# Editing a nanobody against HypA

Target, the bacterial hydrogenase maturation factor HypA: MHEMSITRSIVETVEKEMDRAELTRLDKVRIRVGELTAVEPDVLRFCFETTIKGTRLEGAALDIEEVPLTGRCKDCGNSFRITAFESLCPKCKCTRIERTGGTELDIQSIEAY

Starting binder, a nanobody (VHH): EVQLVESGGGLVQPGGSLRLSCAASGFTFRDYNLAWFRQAPGKEREFVAESYADGKMKYGASVVGRFTMSRDDSKNTVYLQMNSLRAEDTAVYYCAAIPASSESDEFEYWGQGTLVTVSS

The site comprised HypA's strand residues Asp27 and Ile107 to Tyr113, helix residues Glu17, Arg20 and Ala21, and loop residue Leu23. The nanobody met it with CDR2 and the adjoining framework. Binder residues 57, 59 and 61 made backbone-to-backbone hydrogen bonds with target Ala112, Ile110 and Gln108, as paired strands do. Numbering is sequential along each chain, rather than by an antibody scheme.

All structures and binding effects here were computed, not measured, and may be mistaken. Each design was compared with the baseline, the best design up to that point.

## CDR2 along the target strand

The first design, p.Lys56Arg+p.Met57His, was a far poorer predicted binder. Binder Lys56 had formed salt bridges with target Asp27 and Glu111 and rested against Ala112 and Tyr113, while binder Met57 had touched target Leu23. The variant could not be placed reliably, and the pair alone did not show which edit was responsible.

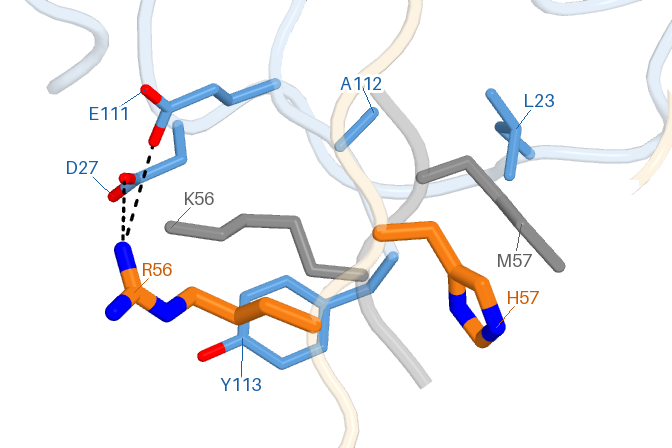
The p.Lys56Arg+p.Met57His edits near target Leu23, Asp27 and Glu111 to Tyr113, with old side chains gray, new ones orange and target residues blue. Here and below, any dashes link polar atoms that lie close in one sampled model; only those that persist from model to model count as bonds in the text.

Alone, p.Lys56Arg was also expected to reduce affinity sharply, and again left the binding position uncertain. Arginine keeps the positive charge, so its longer reach and broad guanidinium group may have fitted badly between target Asp27 and Glu111. The starting design remained the baseline.

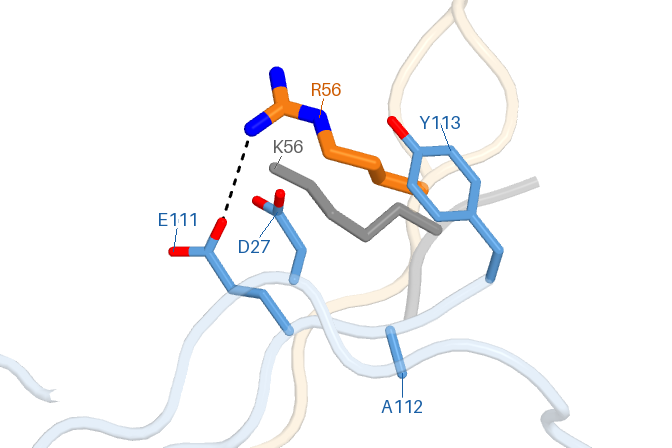
The p.Lys56Arg edit beside target Asp27, Glu111, Ala112 and Tyr113.

The predicted effect of p.Met57Leu was positive, and it entered the baseline. Leucine kept methionine's contact with target Leu23 and its backbone bond to Ala112. Elsewhere, binder Ala61 gained contact with target Ile107, and binder Gly65 lost its hydrogen bond to target Glu17. A less flexible hydrophobic side chain may have suited this spot, though the local contacts were unchanged.

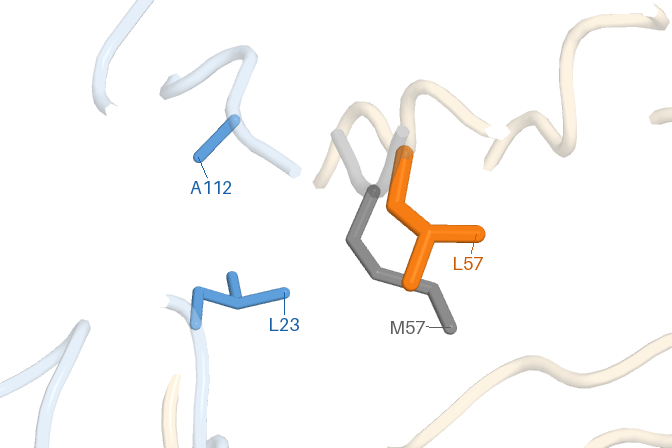
The p.Met57Leu edit with target Leu23 and Ala112.

Next, p.Tyr59Thr gave a better predicted binder and was carried forward. Threonine gave up tyrosine's contact with target Leu23 but kept the backbone bond to Ile110. Binder Gly65 regained its bond to target Glu17, and binder Phe67 and Thr68 formed hydrogen bonds to target Arg20, although binder Lys58 lost a salt bridge to target Glu111. Removing the ring may have let the framework settle against the helix.

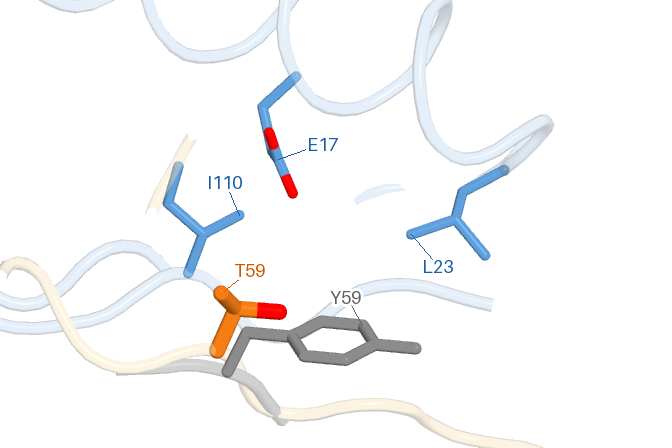
The p.Tyr59Thr edit among target Glu17, Leu23 and Ile110.

With p.Tyr52Gln, the predicted effect was strongly negative. Binder Tyr52 had only grazed target Glu111, yet the glutamine variant had no dependable binding pose. So slight a contact did not explain this; the ring may instead have supported the shape of CDR2.

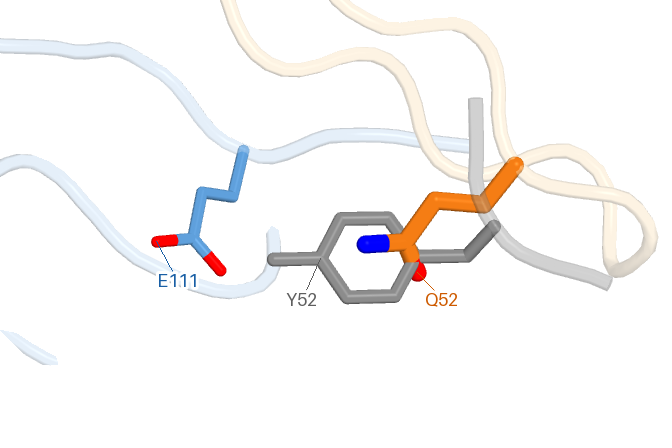
The p.Tyr52Gln edit near target Glu111.

The edit p.Leu57Val left predicted affinity about the same, so leucine stayed. In this baseline, binder Leu57's only steady contact was the backbone bond to target Ala112, which valine made equally well.

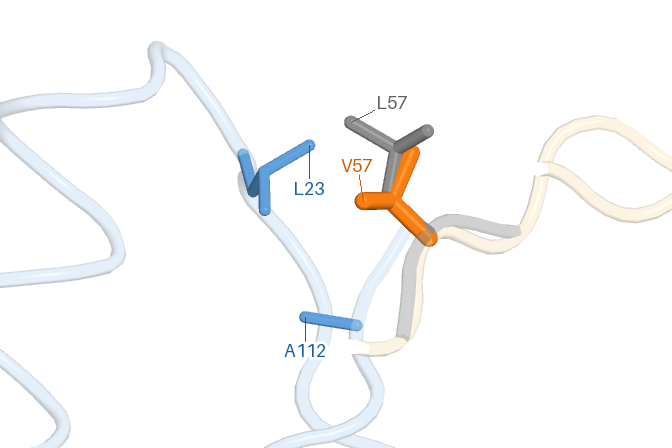
The p.Leu57Val edit with target Leu23 and Ala112.

## Where the strand meets the helix

Together, p.Tyr52Phe+p.Thr59Glu were expected to enhance affinity, and both joined the baseline. Binder Phe52 kept an aromatic ring but made no steady target contact. Binder Glu59 preserved the backbone bond to target Ile110 and lay against target Glu17, while binder Leu57 touched target Leu23 again. Neighbouring negative charges usually repel, so the added packing may have outweighed an electrostatic cost. Neither edit was tested alone, so neither could take the credit.

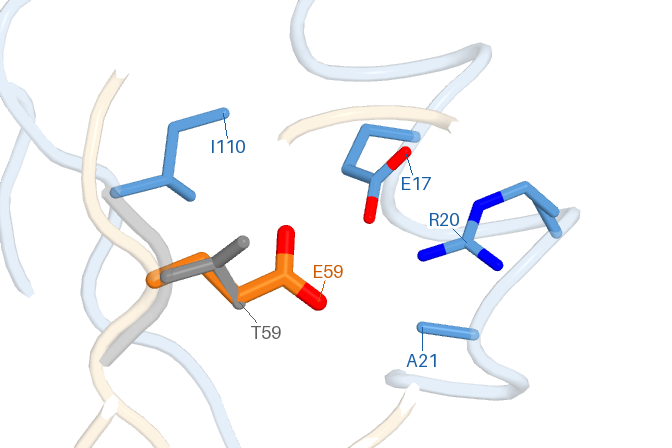
The p.Thr59Glu edit near target Glu17, Arg20, Ala21 and Ile110.

The predicted effect of p.Leu57Tyr was roughly neutral, and it was not kept. Tyrosine lost the contact with target Leu23 but held the backbone bond to Ala112, which binder Lys56 now also touched. Packing on Leu23 therefore seemed dispensable.

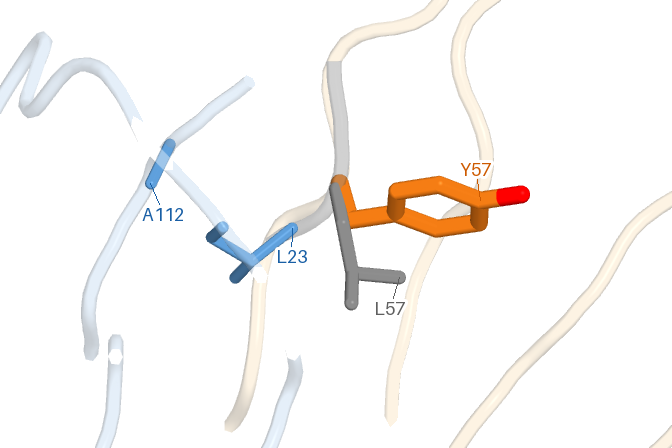
The p.Leu57Tyr edit with target Leu23 and Ala112.

The p.Lys58Tyr design was a much poorer predicted binder. Binder Lys58 had lain across target Ser109 and Glu111, and with tyrosine no trustworthy complex emerged. A flexible, positive side chain probably suited this polar, acidic surface better than a rigid ring.

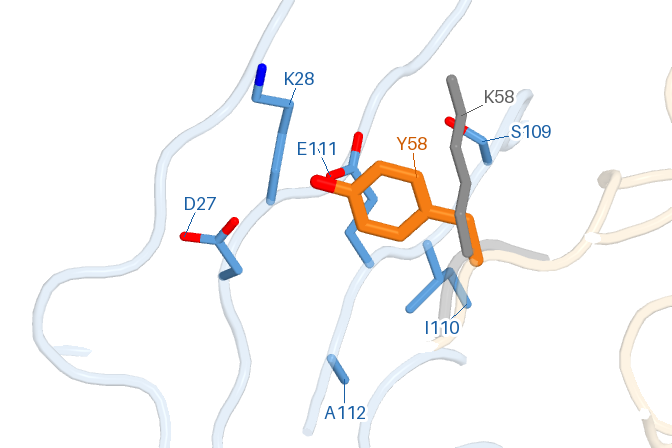
The p.Lys58Tyr variant laid onto the earlier pose, near target Asp27, Lys28 and Ser109 to Ala112.

For p.Glu59Gly, the predicted effect was large and negative. The backbone bond to target Ile110 survived, the like-charge pairing with target Glu17 disappeared, and binder Lys58 regained its salt bridge to target Glu111. However, the packing on Glu17 was gone too. Glycine also favors strands poorly, and may have loosened this paired segment.

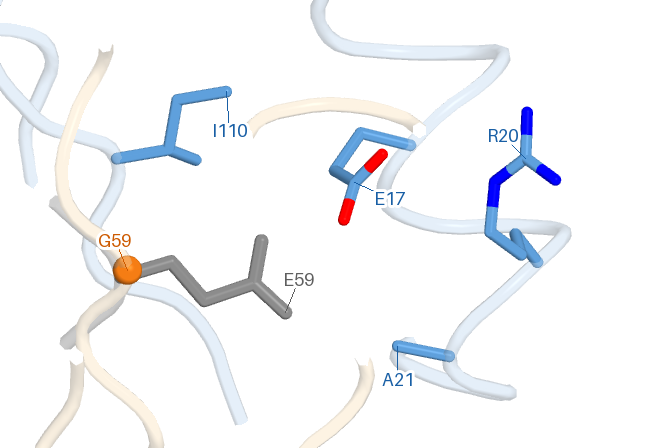
The p.Glu59Gly edit near target Glu17, Arg20, Ala21 and Ile110.

Affinity was expected to fall steeply with p.Leu57Asp. Leucine's contact with target Leu23 and backbone bond to Ala112 gave way to an uncertain pose. Since methionine, valine and tyrosine had all been accommodated, the likely trouble was a charge beside a hydrophobic residue, or aspartate's weak preference for strands.

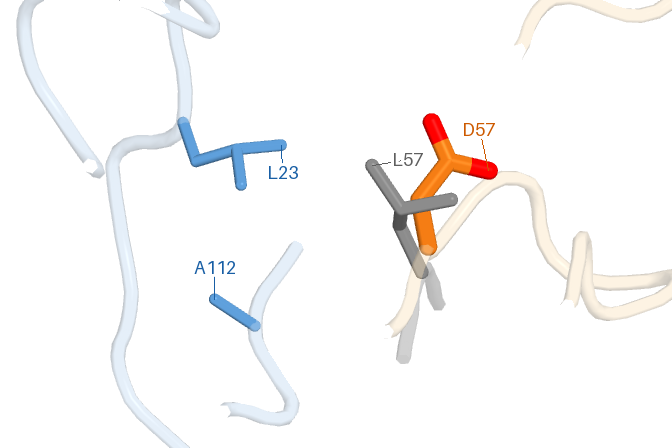
The p.Leu57Asp variant laid onto the earlier pose, with target Leu23 and Ala112.

## The CDR2 turn and CDR3

The edit p.Asp54Phe made a far poorer predicted binder. Binder Asp54 had hydrogen-bonded to target Tyr113 and nestled against it, whereas the variant could not be positioned with confidence. Phenylalanine's side chain cannot make that bond, and may also have disturbed the turn, a setting where aspartate is common.

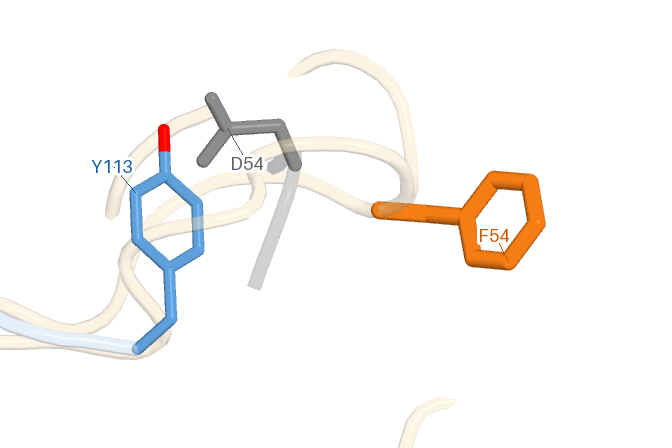
The p.Asp54Phe variant laid onto the earlier pose, beside target Tyr113.

In CDR3, p.Pro99Gly+p.Glu103Ser made little difference to predicted affinity, and the baseline stood. Neither binder position touched the target consistently before or after, as might be expected with CDR2 and the framework forming the interface.

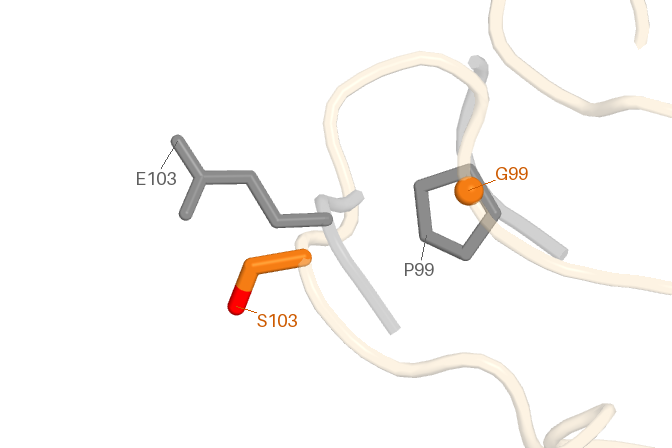
The p.Pro99Gly+p.Glu103Ser edits, with no target residue close enough to be drawn.

The combination p.Asp54Phe+p.Gly55Leu was expected to reduce affinity greatly. Binder Gly55 had only brushed target Ala112 and Tyr113, and the variant found no convincing pose. Phe54 had done as much by itself, so this design revealed little about Leu55.

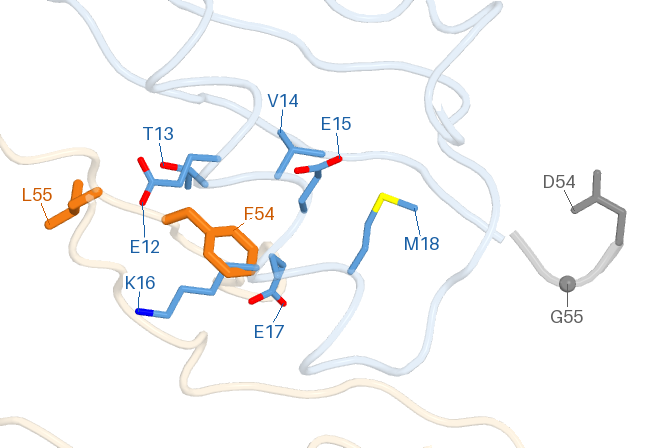
The p.Asp54Phe+p.Gly55Leu variant laid onto the earlier pose, with target Glu12 to Met18 drawn.

The predicted effect of p.Gly55Leu+p.Glu59Gln was also strongly negative. Binder Leu55 only skimmed target Tyr113. Binder Gln59 kept the packing on target Glu17 and the backbone bond to Ile110, without the like charge. These contacts did not explain the loss. The turn may have needed glycine's backbone freedom, but the edits were not separated.

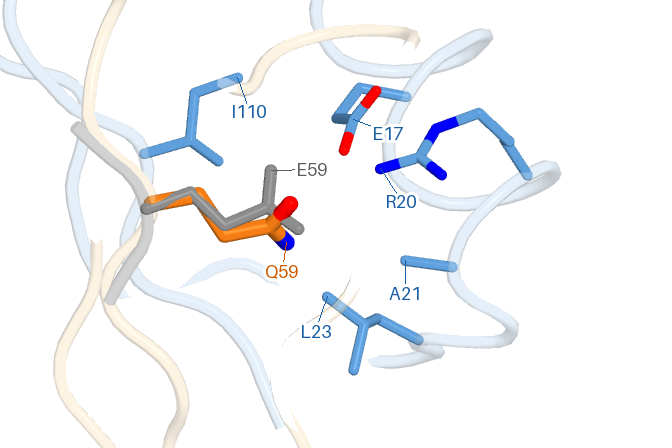
The p.Glu59Gln edit near target Glu17, Arg20, Ala21, Leu23 and Ile110.

With p.Lys56Tyr, the design was a much poorer predicted binder. Tyrosine hydrogen-bonded to target Asp27 and Glu111 and touched Ala112 and Tyr113, but lysine's salt bridges were gone. Binder Asp54 also lost its bond to target Tyr113, and binder Lys58 its contact with target Ser109. Taken with the arginine result, this suggested that the site needed both lysine's charge and its slender shape.

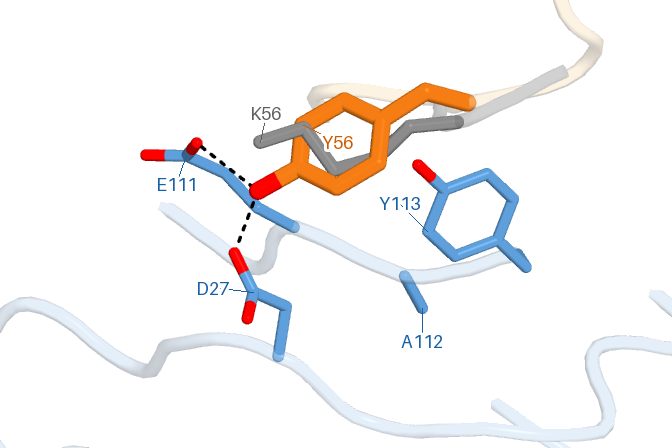
The p.Lys56Tyr edit among target Asp27, Glu111, Ala112 and Tyr113.

## The whole interface

The best design carried p.Tyr52Phe+p.Met57Leu+p.Tyr59Glu. It was a far better predicted binder than the start, with a confidently modelled interface.

Final sequence: EVQLVESGGGLVQPGGSLRLSCAASGFTFRDYNLAWFRQAPGKEREFVAESFADGKLKEGASVVGRFTMSRDDSKNTVYLQMNSLRAEDTAVYYCAAIPASSESDEFEYWGQGTLVTVSS

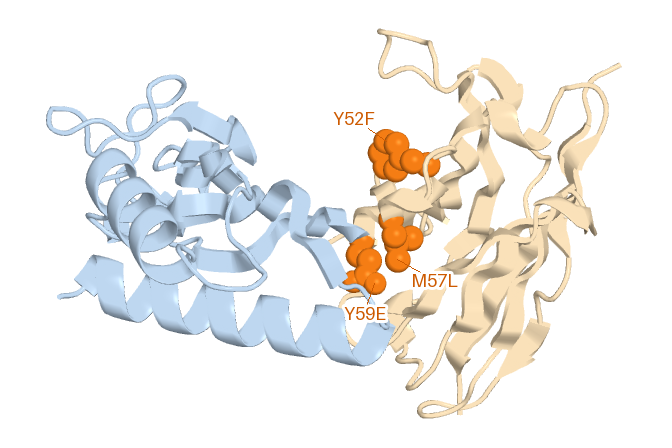
The final complex, with the target pale blue, the binder pale orange and side chains that differ from the start as orange spheres.

The predictions favored a binder that paired its backbone with HypA's strand through positions 57, 59 and 61, while framework Val64, Gly65, Phe67 and Thr68 met the helix at target Glu17 and Arg20. Along the strand, they favored binder Asp54 against target Tyr113, Lys56 between target Asp27 and Glu111, and Lys58 over target Ser109 and Glu111.

Binder position 57 did well with a hydrophobic side chain, with leucine, valine and tyrosine about equal in their respective comparisons. At 59, threonine outdid tyrosine, and glutamate did better still when paired with Phe52. An aromatic ring at 52 appeared important despite scant target contact.

The predictions argued against arginine at 56, aromatic rings at 54, 56 or 58, aspartate at 57, glycine at 59 and glutamine at 52. Keeping Gly55 was the cautious choice, although its replacement was never tested alone.